Shaping a nanobody against a Paramecium SUMO-like domain

The surface this nanobody covers is an exposed β-strand and the helix beside it, with nonpolar side chains between the two and charged ones around the rim. It belongs to a Rad60/SUMO-like domain-containing protein from Paramecium, and the sequence here may be just one domain of that protein. All structures and effects on binding are computed estimates that have not been tested by experiment.

Target sequence: MSKDIVCTIDYPGGDKKFRVYLDSQKTPLDLMREFQPQIVQNQNKITFYFKQVVLNPNVPFLDQNIKDEDTILMNVEAEGG

Starting nanobody: EVQLQASGGGFVQPGGSLRLSCAASGSTFLILILGWFRQAPGKEREFVSAINTYSEGGSYYADSVKGRFTISRDNSKNTVYLQMNSLRAEDTATYYCAPALVGGRPLSLRYWGQGTQVTVSS

Modelled complex:
């Protein structure tokens, strides 16, 4: 049975927090795509963390122990110099 | 706790226009994807449109409304709008704004505010 959850995305670099709604199929890659037009410029990378562990972008959130009302850290880094 | 309030419905003749508003209150969080849904009596809830409230890349439309409806946002007012043009009788429904799932369908909703009635009739 599919169950939808709500999570908070904490983006300290932008001083913003987002409420996002996820079903059993949604992955961190799906969420990255929603942020890329605004946040990712040339040579920037988005990484999501839960309890200090990097989430796998290709595995659904719900398959990586994310539960309703959890907070996920979004970090944006420059990749080059 | 975020509360969503839909407004702007009314009675209009076929071919007419209405603009619906969805105002969010009660939280500093930004709901990332906000959508419009509609339900006519005796029918299932139907996705209409959704918008990414932060990034510029995401507006989504059901095929039945493409070209006639436009979703937009005013983040300074924490408000999303649905401009409905070329209205048809089959657009008659109660319209609801609610959070939408990231990137897709089917959409599951945890918040149902009061809807706003749109009636298209001659």
């Amino acid at each position: 049975m599919s169950k939808d959850i709500v999570c908070t995305i904490d983006y300290p670099g932008g001083d913003k927090k987002f409420r996002v709604y996820l079903d059993s199929q949604k992955t961190p890659l799906d969420l990255m795509r929603e942020f890329q037009p605004q946040i990712v410029q040339n040579q920037n990378k988005i990484t999501f963390y839960f309890k200090q562990v990097v989430l796998n972008p290709n595995v659904p959130f719900l398959d990586q122990n994310i539960k309703d009302e959890d907070t996920i850290l979004m970090n944006v880094e420059a990749e080059g110099g | 706790e975020v509360q969503l309030q839909a407004s702007g419905g009314g009675f209009v003749q076929p071919g007419g226009s209405l603009r619906l508003s969805c105002a969010a209150s009660g939280s500093t969080f930004l709901i990332l994807i906000l959508g419009w849904f509609r339900q006519a009596p005796g029918k299932e809830r139907e996705f209409v449109s959704a918008i990414n409230t932060y990034s510029e890349g995401g507006s989504y439309y059901a095929d039945s409304v493409k070209g006639r409806f436009t979703i937009s946002r005013d983040n300074s007012k924490n408000t999303v709008y649905l401009q409905m043009n070329s209205l048809r009788a089959e657009d008659t429904a109660t319209y609801y704004c609610a959070p939408a799932l990231v990137g897709g369908r089917p959409l599951s909703l945890r918040y149902w505010g009061q809807g706003t009635q749109v009636t298209v009739s001659s």

Numbering runs sequentially along each chain and follows no antibody scheme. In the starting model, the binder's CDR1 loop pairs its backbone with the target strand at Lys17 and Arg19. CDR2 meets the target helix around Glu34 and Phe35, and CDR3 lies over target Tyr21. Each step alters the working design, meaning the best one so far.

Step 1 combines p.Phe29Glu and p.Val102Gly, and computed binding goes down sharply. In CDR1, Phe29 rests against target Thr8, Lys17 and Arg19. In CDR3, Val102 forms a backbone hydrogen bond with target Tyr21 and contacts Leu22, Asp30 and Leu31. The variant cannot be placed reliably on the target. Glycine may cost both packing and loop stiffness, but its effect cannot be separated from that of the glutamate. Neither is kept.

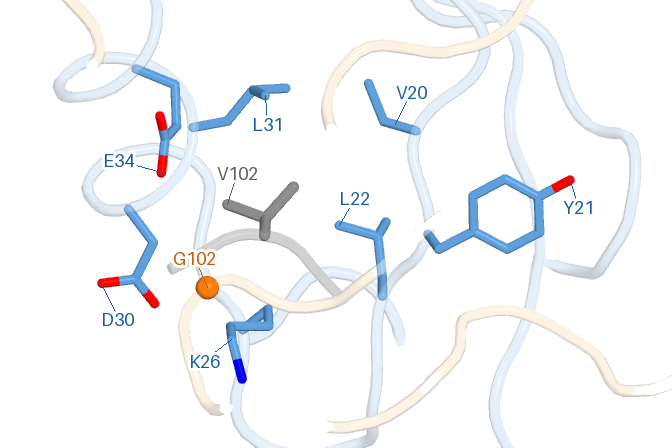
The p.Val102Gly site, with the variant laid onto the earlier pose, shows the old side chain in gray, the new residue in orange and target residues including Tyr21, Leu22 and Leu31 in blue. In every panel, a dashed line is a polar contact in that particular model; a bond that most other predictions lack is treated as absent in the text.

Step 2 makes p.Leu32Phe in CDR1, and predicted binding is much weaker. Leu32 sits among target Phe18, Val20 and Phe35 while its backbone bonds to that of Arg19. With phenylalanine, the model finds no dependable binding arrangement. The ring suits the nonpolar surroundings chemically, so the likely problem is its size or shape. Leucine stays.

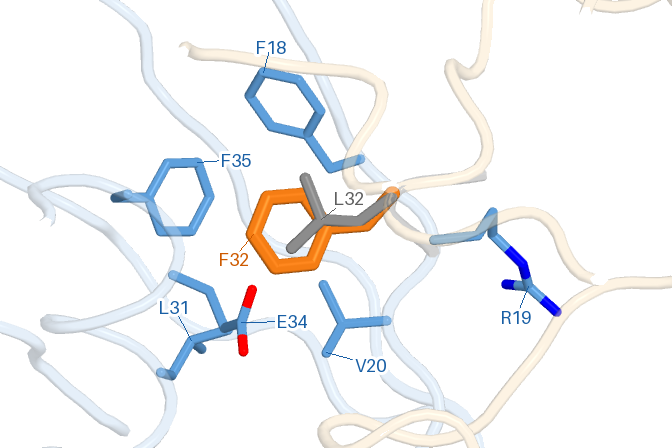
The p.Leu32Phe substitution is shown with target Phe18, Val20, Leu31 and Phe35.

In step 3, p.Tyr54Phe comes with p.Gly103Asn, and predicted affinity falls steeply. Tyr54 of CDR2 lies against target Lys16, Phe18, Phe35 and Gln38, and the backbone of CDR3's Gly103 hydrogen-bonds to target Glu34. The variant's position is too uncertain to read new contacts. The lost hydroxyl may matter, or asparagine may crowd a spot that suits glycine. The pair is dropped.

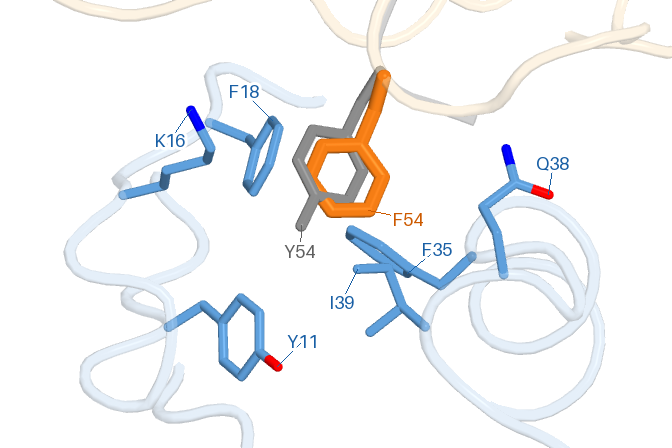
Target Lys16, Phe18, Phe35 and Gln38 are drawn around p.Tyr54Phe.

Step 4 introduces p.Leu101Ile and p.Val102Met in CDR3, and the modelled interaction is about as strong as before. Ile101 still touches target Asp4, Tyr21 and Asp23 but trades Leu22 for Lys26. Met102 reaches target Glu34, and its backbone bonds to Lys26 in place of Tyr21. The hydrogen bonds from binder Gly103 to target Glu34 and from binder Ser108 to target Asp4 disappear. Gains and losses seem to cancel, and the starting sequence remains the working design.

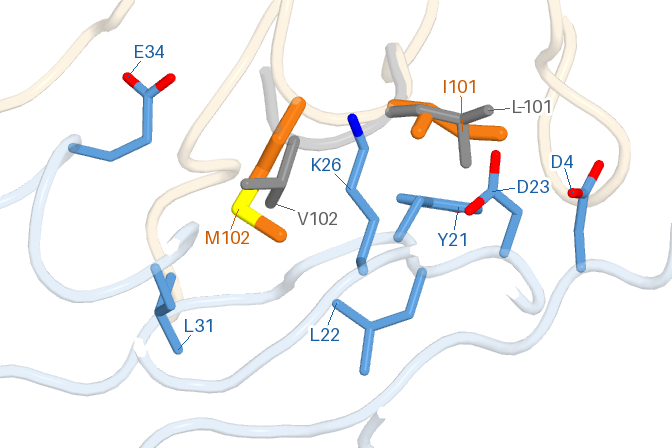
The p.Leu101Ile and p.Val102Met substitutions appear with target Asp4, Tyr21, Lys26 and Glu34.

Step 5 pairs p.Asn52Ala with p.Pro99Leu, which is expected to reduce affinity greatly. Asn52 in CDR2 hydrogen-bonds to both the backbone and the side chain of target Glu34, and Pro99 in CDR3 leans on target Tyr21. No trustworthy complex emerges for the variant. Alanine's side chain cannot make those bonds, and leucine lacks proline's constraint on the loop, so either could be responsible. Both are discarded.

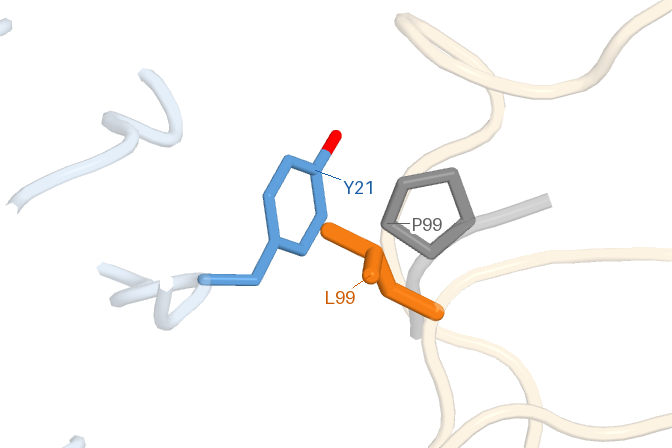
The p.Pro99Leu substitution is drawn beside target Tyr21.

Step 6 is p.Tyr111Arg, at the end of CDR3, and computed binding hardly changes. Tyr111 touches target Tyr21, whereas the arginine finds no lasting partner. This aromatic contact appears dispensable, perhaps because binder Pro99 and Leu101 also cover that ring. The substitution is not carried forward.

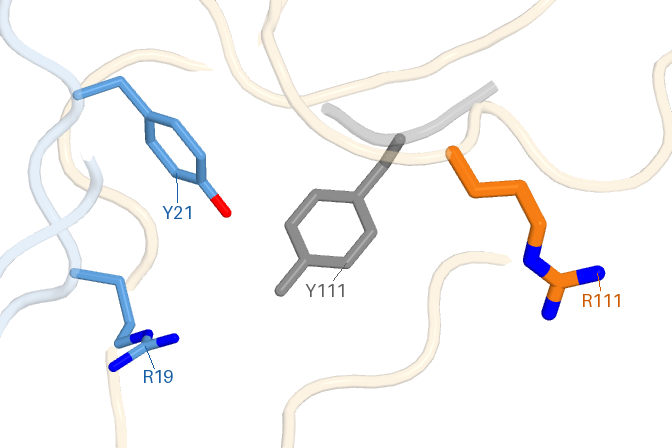
Target Arg19 and Tyr21 are shown with p.Tyr111Arg.

With p.Tyr54Leu alone in step 7, the modelled interaction gets much weaker. The variant has no reliable placement to compare with tyrosine's fit against target Lys16, Phe18, Phe35 and Gln38. Leucine is nonpolar but shorter, with neither a flat ring nor a hydroxyl, which suggests that hydrophobicity alone is not enough here. Tyrosine is retained.

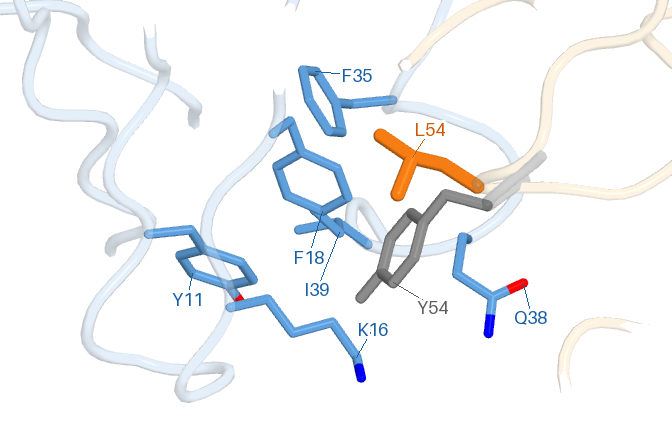
The p.Tyr54Leu variant is laid onto the earlier pose, near target Lys16, Phe18, Phe35 and Gln38.

Step 8 makes p.Leu109Gly in CDR3, and predicted affinity rises. Neither leucine nor glycine holds a contact with the target at this position, but nearby binder Leu107 now settles against target Asp4 and Tyr21. Glycine allows backbone angles that other residues disfavor, so it may let the loop bring its neighbor into place. A residue can thus matter without touching the target. The working design now carries Gly109.

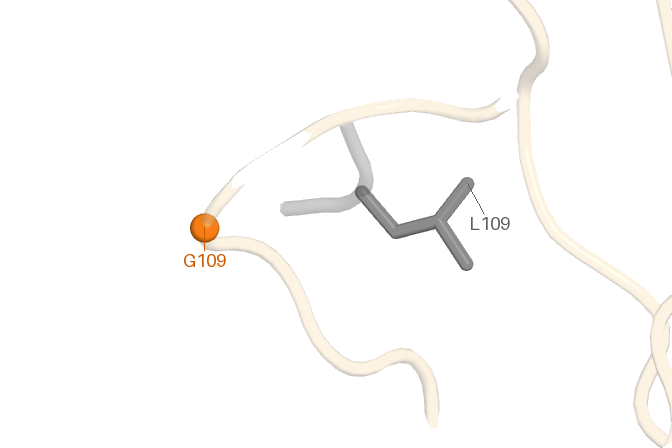
The p.Leu109Gly site is shown with the previous binder laid onto the new pose and no target residue near enough to draw.

Step 9 tries p.Leu32Gln, and computed binding goes down a long way. Leucine's contacts with target Phe18, Val20 and Phe35 give way to a complex too uncertain to interpret. Glutamine probably brings a polar amide into a nonpolar site with few hydrogen-bond partners. Taken with the phenylalanine result, this suggests that the site selects for both shape and chemistry. Leu32 is kept.

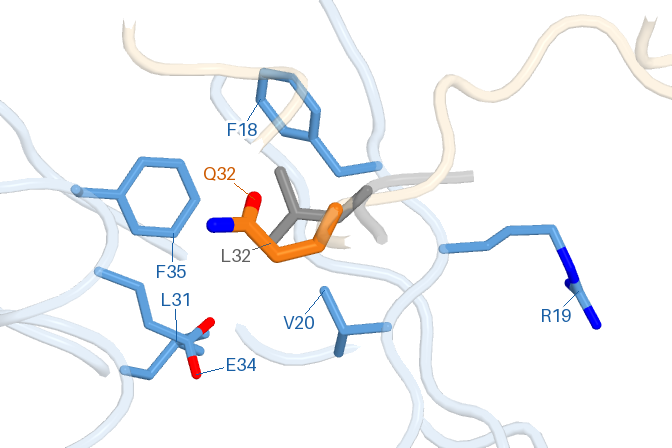
The p.Leu32Gln substitution is shown among target Phe18, Val20, Leu31 and Phe35.

Step 10 joins p.Leu30Tyr to p.Tyr54Leu, and predicted binding is far weaker. In CDR1, Tyr30 preserves leucine's backbone bonds to target Lys17 and Arg19 and its contact with Phe18, and adds Lys16. Leu54 stays on target Phe18 and Phe35 but exchanges Lys16 for Gln38. Binder Ser55 shifts its hydrogen bonding from target Glu34 to Gln38, and binder Leu32 loses target Phe18. Since Leu54 is already damaging alone, the loss need not come from Tyr30. Neither is adopted.

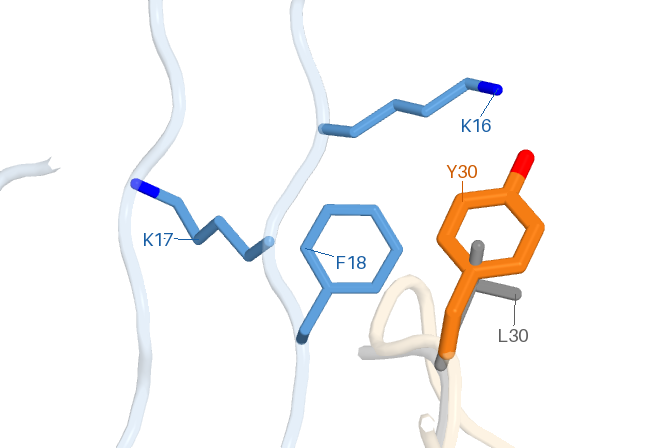
Target Lys16, Lys17 and Phe18 are drawn next to p.Leu30Tyr.

In step 11, p.Tyr54Leu is accompanied by p.Leu107Pro, and predicted affinity falls heavily. In CDR3, Pro107 only grazes target Asp4, where leucine rests on both Asp4 and Tyr21. Leu54 again swaps target Lys16 for Gln38. As in the previous step, binder Leu32 loses target Phe18 and binder Ser55 loses its bond to the target Glu34 backbone. The repetition suggests that Tyr54 helps seat these other residues. The working design is unchanged.

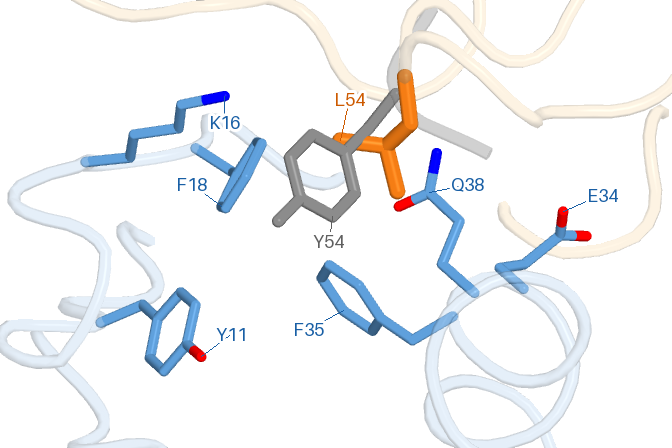
The p.Tyr54Leu substitution appears with target Lys16, Phe18, Glu34, Phe35 and Gln38.

Step 12 brings p.Leu32Ile and p.Ala100Met, and the modelled interaction gets far weaker. Leu32 nestles against target Phe18, Val20 and Phe35, while Ala100 in CDR3 just brushes target Tyr21. The variant yields no credible binding geometry. Isoleucine branches closer to the backbone and may fit poorly, or methionine may be too long for its space. The step cannot tell these apart, and both are set aside.

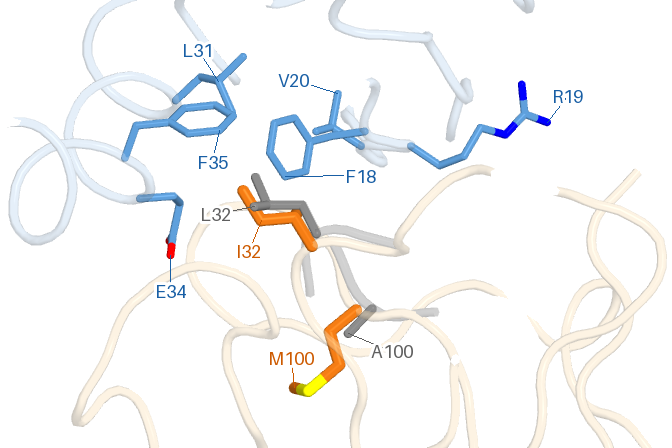
This view of the p.Leu32Ile and p.Ala100Met variant includes target Phe18, Val20, Leu31 and Phe35.

Step 13 combines p.Phe29Ile with p.Gly58Arg, a pairing expected to enhance affinity. Ile29 keeps the contacts with target Lys17 and Arg19 and exchanges Thr8 for Phe18. In CDR2, where Gly58 has no regular partner, arginine lightly touches target Arg33, Glu34 and Pro37. Binder Arg110 also gains a hydrogen bond to the backbone of target Asp4. Isoleucine may sit more snugly on the strand, and arginine may complement the glutamate's charge, but neither can be credited separately. Both join Gly109 in the working design.

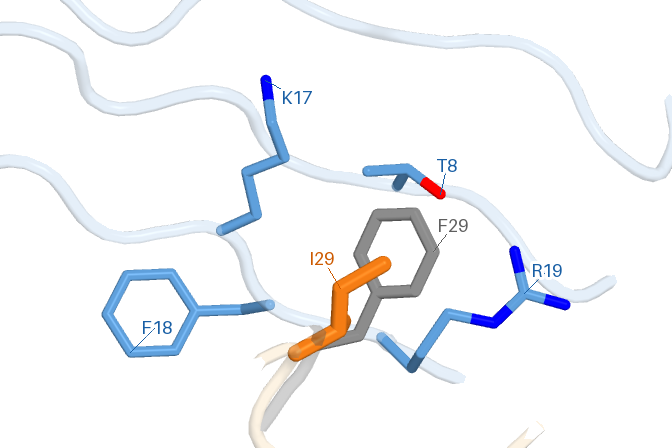
The p.Phe29Ile substitution is drawn with target Thr8, Lys17, Phe18 and Arg19.

Step 14, p.Pro106Arg in CDR3, leaves predicted affinity about level. Proline makes only a glancing contact with target Asp4, whereas arginine forms a salt bridge with target Asp23. Binder Ser108 and Arg110 move onto target Tyr21 as binder Leu107 leaves it, and Arg110 also packs against target Asp4. The new salt bridge may add little because water competes for the charges, or the rearrangement may offset it. Pro106 stays.

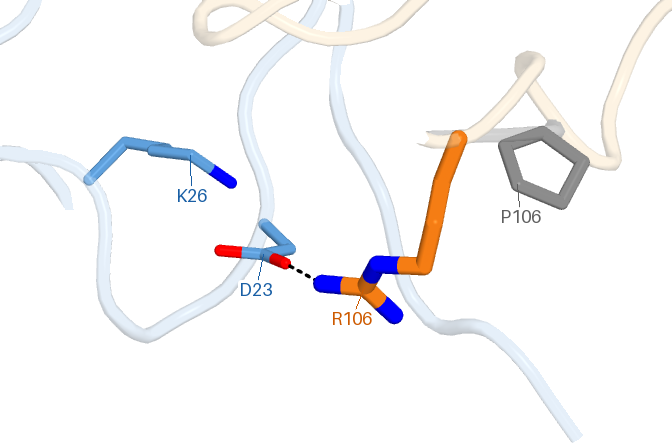
Target Asp23 and Lys26 are shown beside p.Pro106Arg.

Step 15 makes p.Gly104Thr, also in CDR3, and computed binding is essentially unchanged. Glycine has no consistent contact, and threonine just reaches target Lys26. Elsewhere, binder Ile31 gains target Tyr21, binder Tyr54 trades target Lys16 for Tyr11, and binder Arg110 forms a salt bridge with target Asp4. Binder Ser55 and Leu101 lose their links to target Glu34 and Asp4, respectively. These shifts appear to balance, and Gly104 is retained.

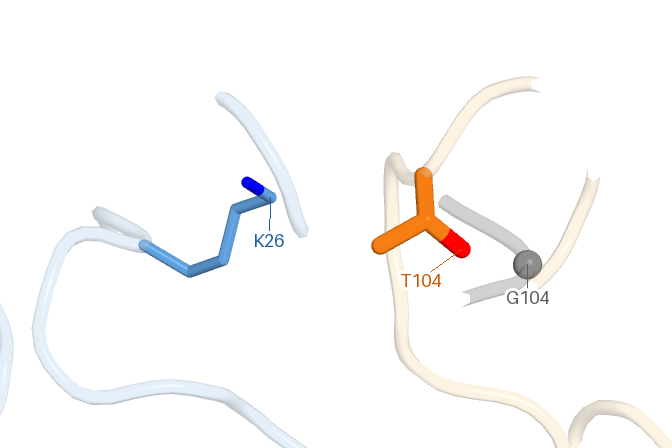
The p.Gly104Thr substitution is shown near target Lys26.

Step 16 places p.Tyr54Glu and p.Glu56Leu in CDR2, and predicted binding is much weaker. Glu54 forms a salt bridge with target Lys16, keeps Phe18 and bonds through its backbone to Gln38, but loses Phe35. Leu56 gives up glutamate's faint contact with target Pro37, and binder Ser55 loses its bond to the target Glu34 backbone. An ion pair probably cannot replace tyrosine's aromatic packing, although Leu56 may share the blame. Neither is kept.

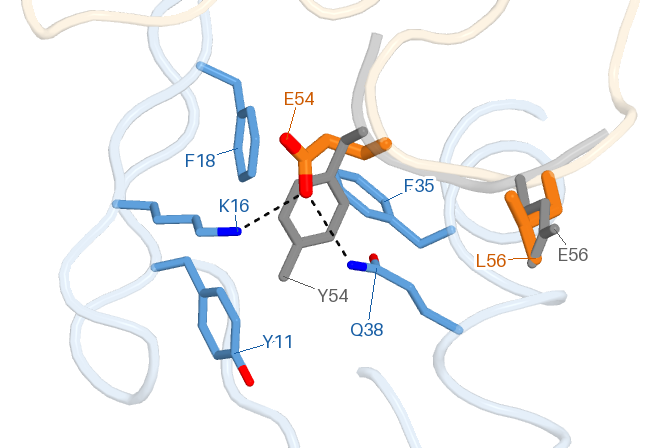
This view of the p.Tyr54Glu and p.Glu56Leu variant includes target Lys16, Phe18, Phe35 and Gln38.

The best design overall is that of step 13, carrying p.Phe29Ile, p.Gly58Arg and p.Leu109Gly. Its predicted binding is far stronger than that of the starting nanobody, and its interface is modelled with moderate confidence.

Final nanobody: EVQLQASGGGFVQPGGSLRLSCAASGSTILILILGWFRQAPGKEREFVSAINTYSEGRSYYADSVKGRFTISRDNSKNTVYLQMNSLRAEDTATYYCAPALVGGRPLSGRYWGQGTQVTVSS

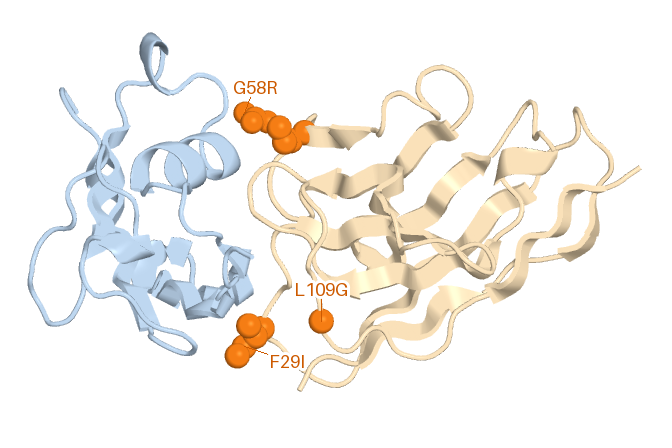
The whole final complex shows the target in pale blue and the binder in pale orange, with side chains that differ from the start as orange spheres.

The predictions favor a binder that pairs its backbone with the target strand, through binder Leu30, Leu32 and Val102, and covers the nonpolar patch formed by target Phe18, Val20 and Phe35. The clearest side-chain preferences are leucine at binder position 32 and tyrosine at 54. Target Glu34 is held by hydrogen bonds from binder Asn52, Ser55, Tyr60 and the Gly103 backbone, while binder Pro99, Leu101 and Leu107 give target Tyr21 a nonpolar cover. These groups look worth preserving, though those members that were altered were changed only alongside another substitution.

The predicted gains come from around this core, with glycine at binder position 109, and isoleucine at 29 together with arginine at 58. Binder positions 104, 106 and 111 accept the substitutions tried without clear benefit. The models argue against a bulky aromatic or polar residue at 32, against an aliphatic and probably an acidic one at 54, and against counting on a new salt bridge to make up for lost packing on the target's phenylalanines.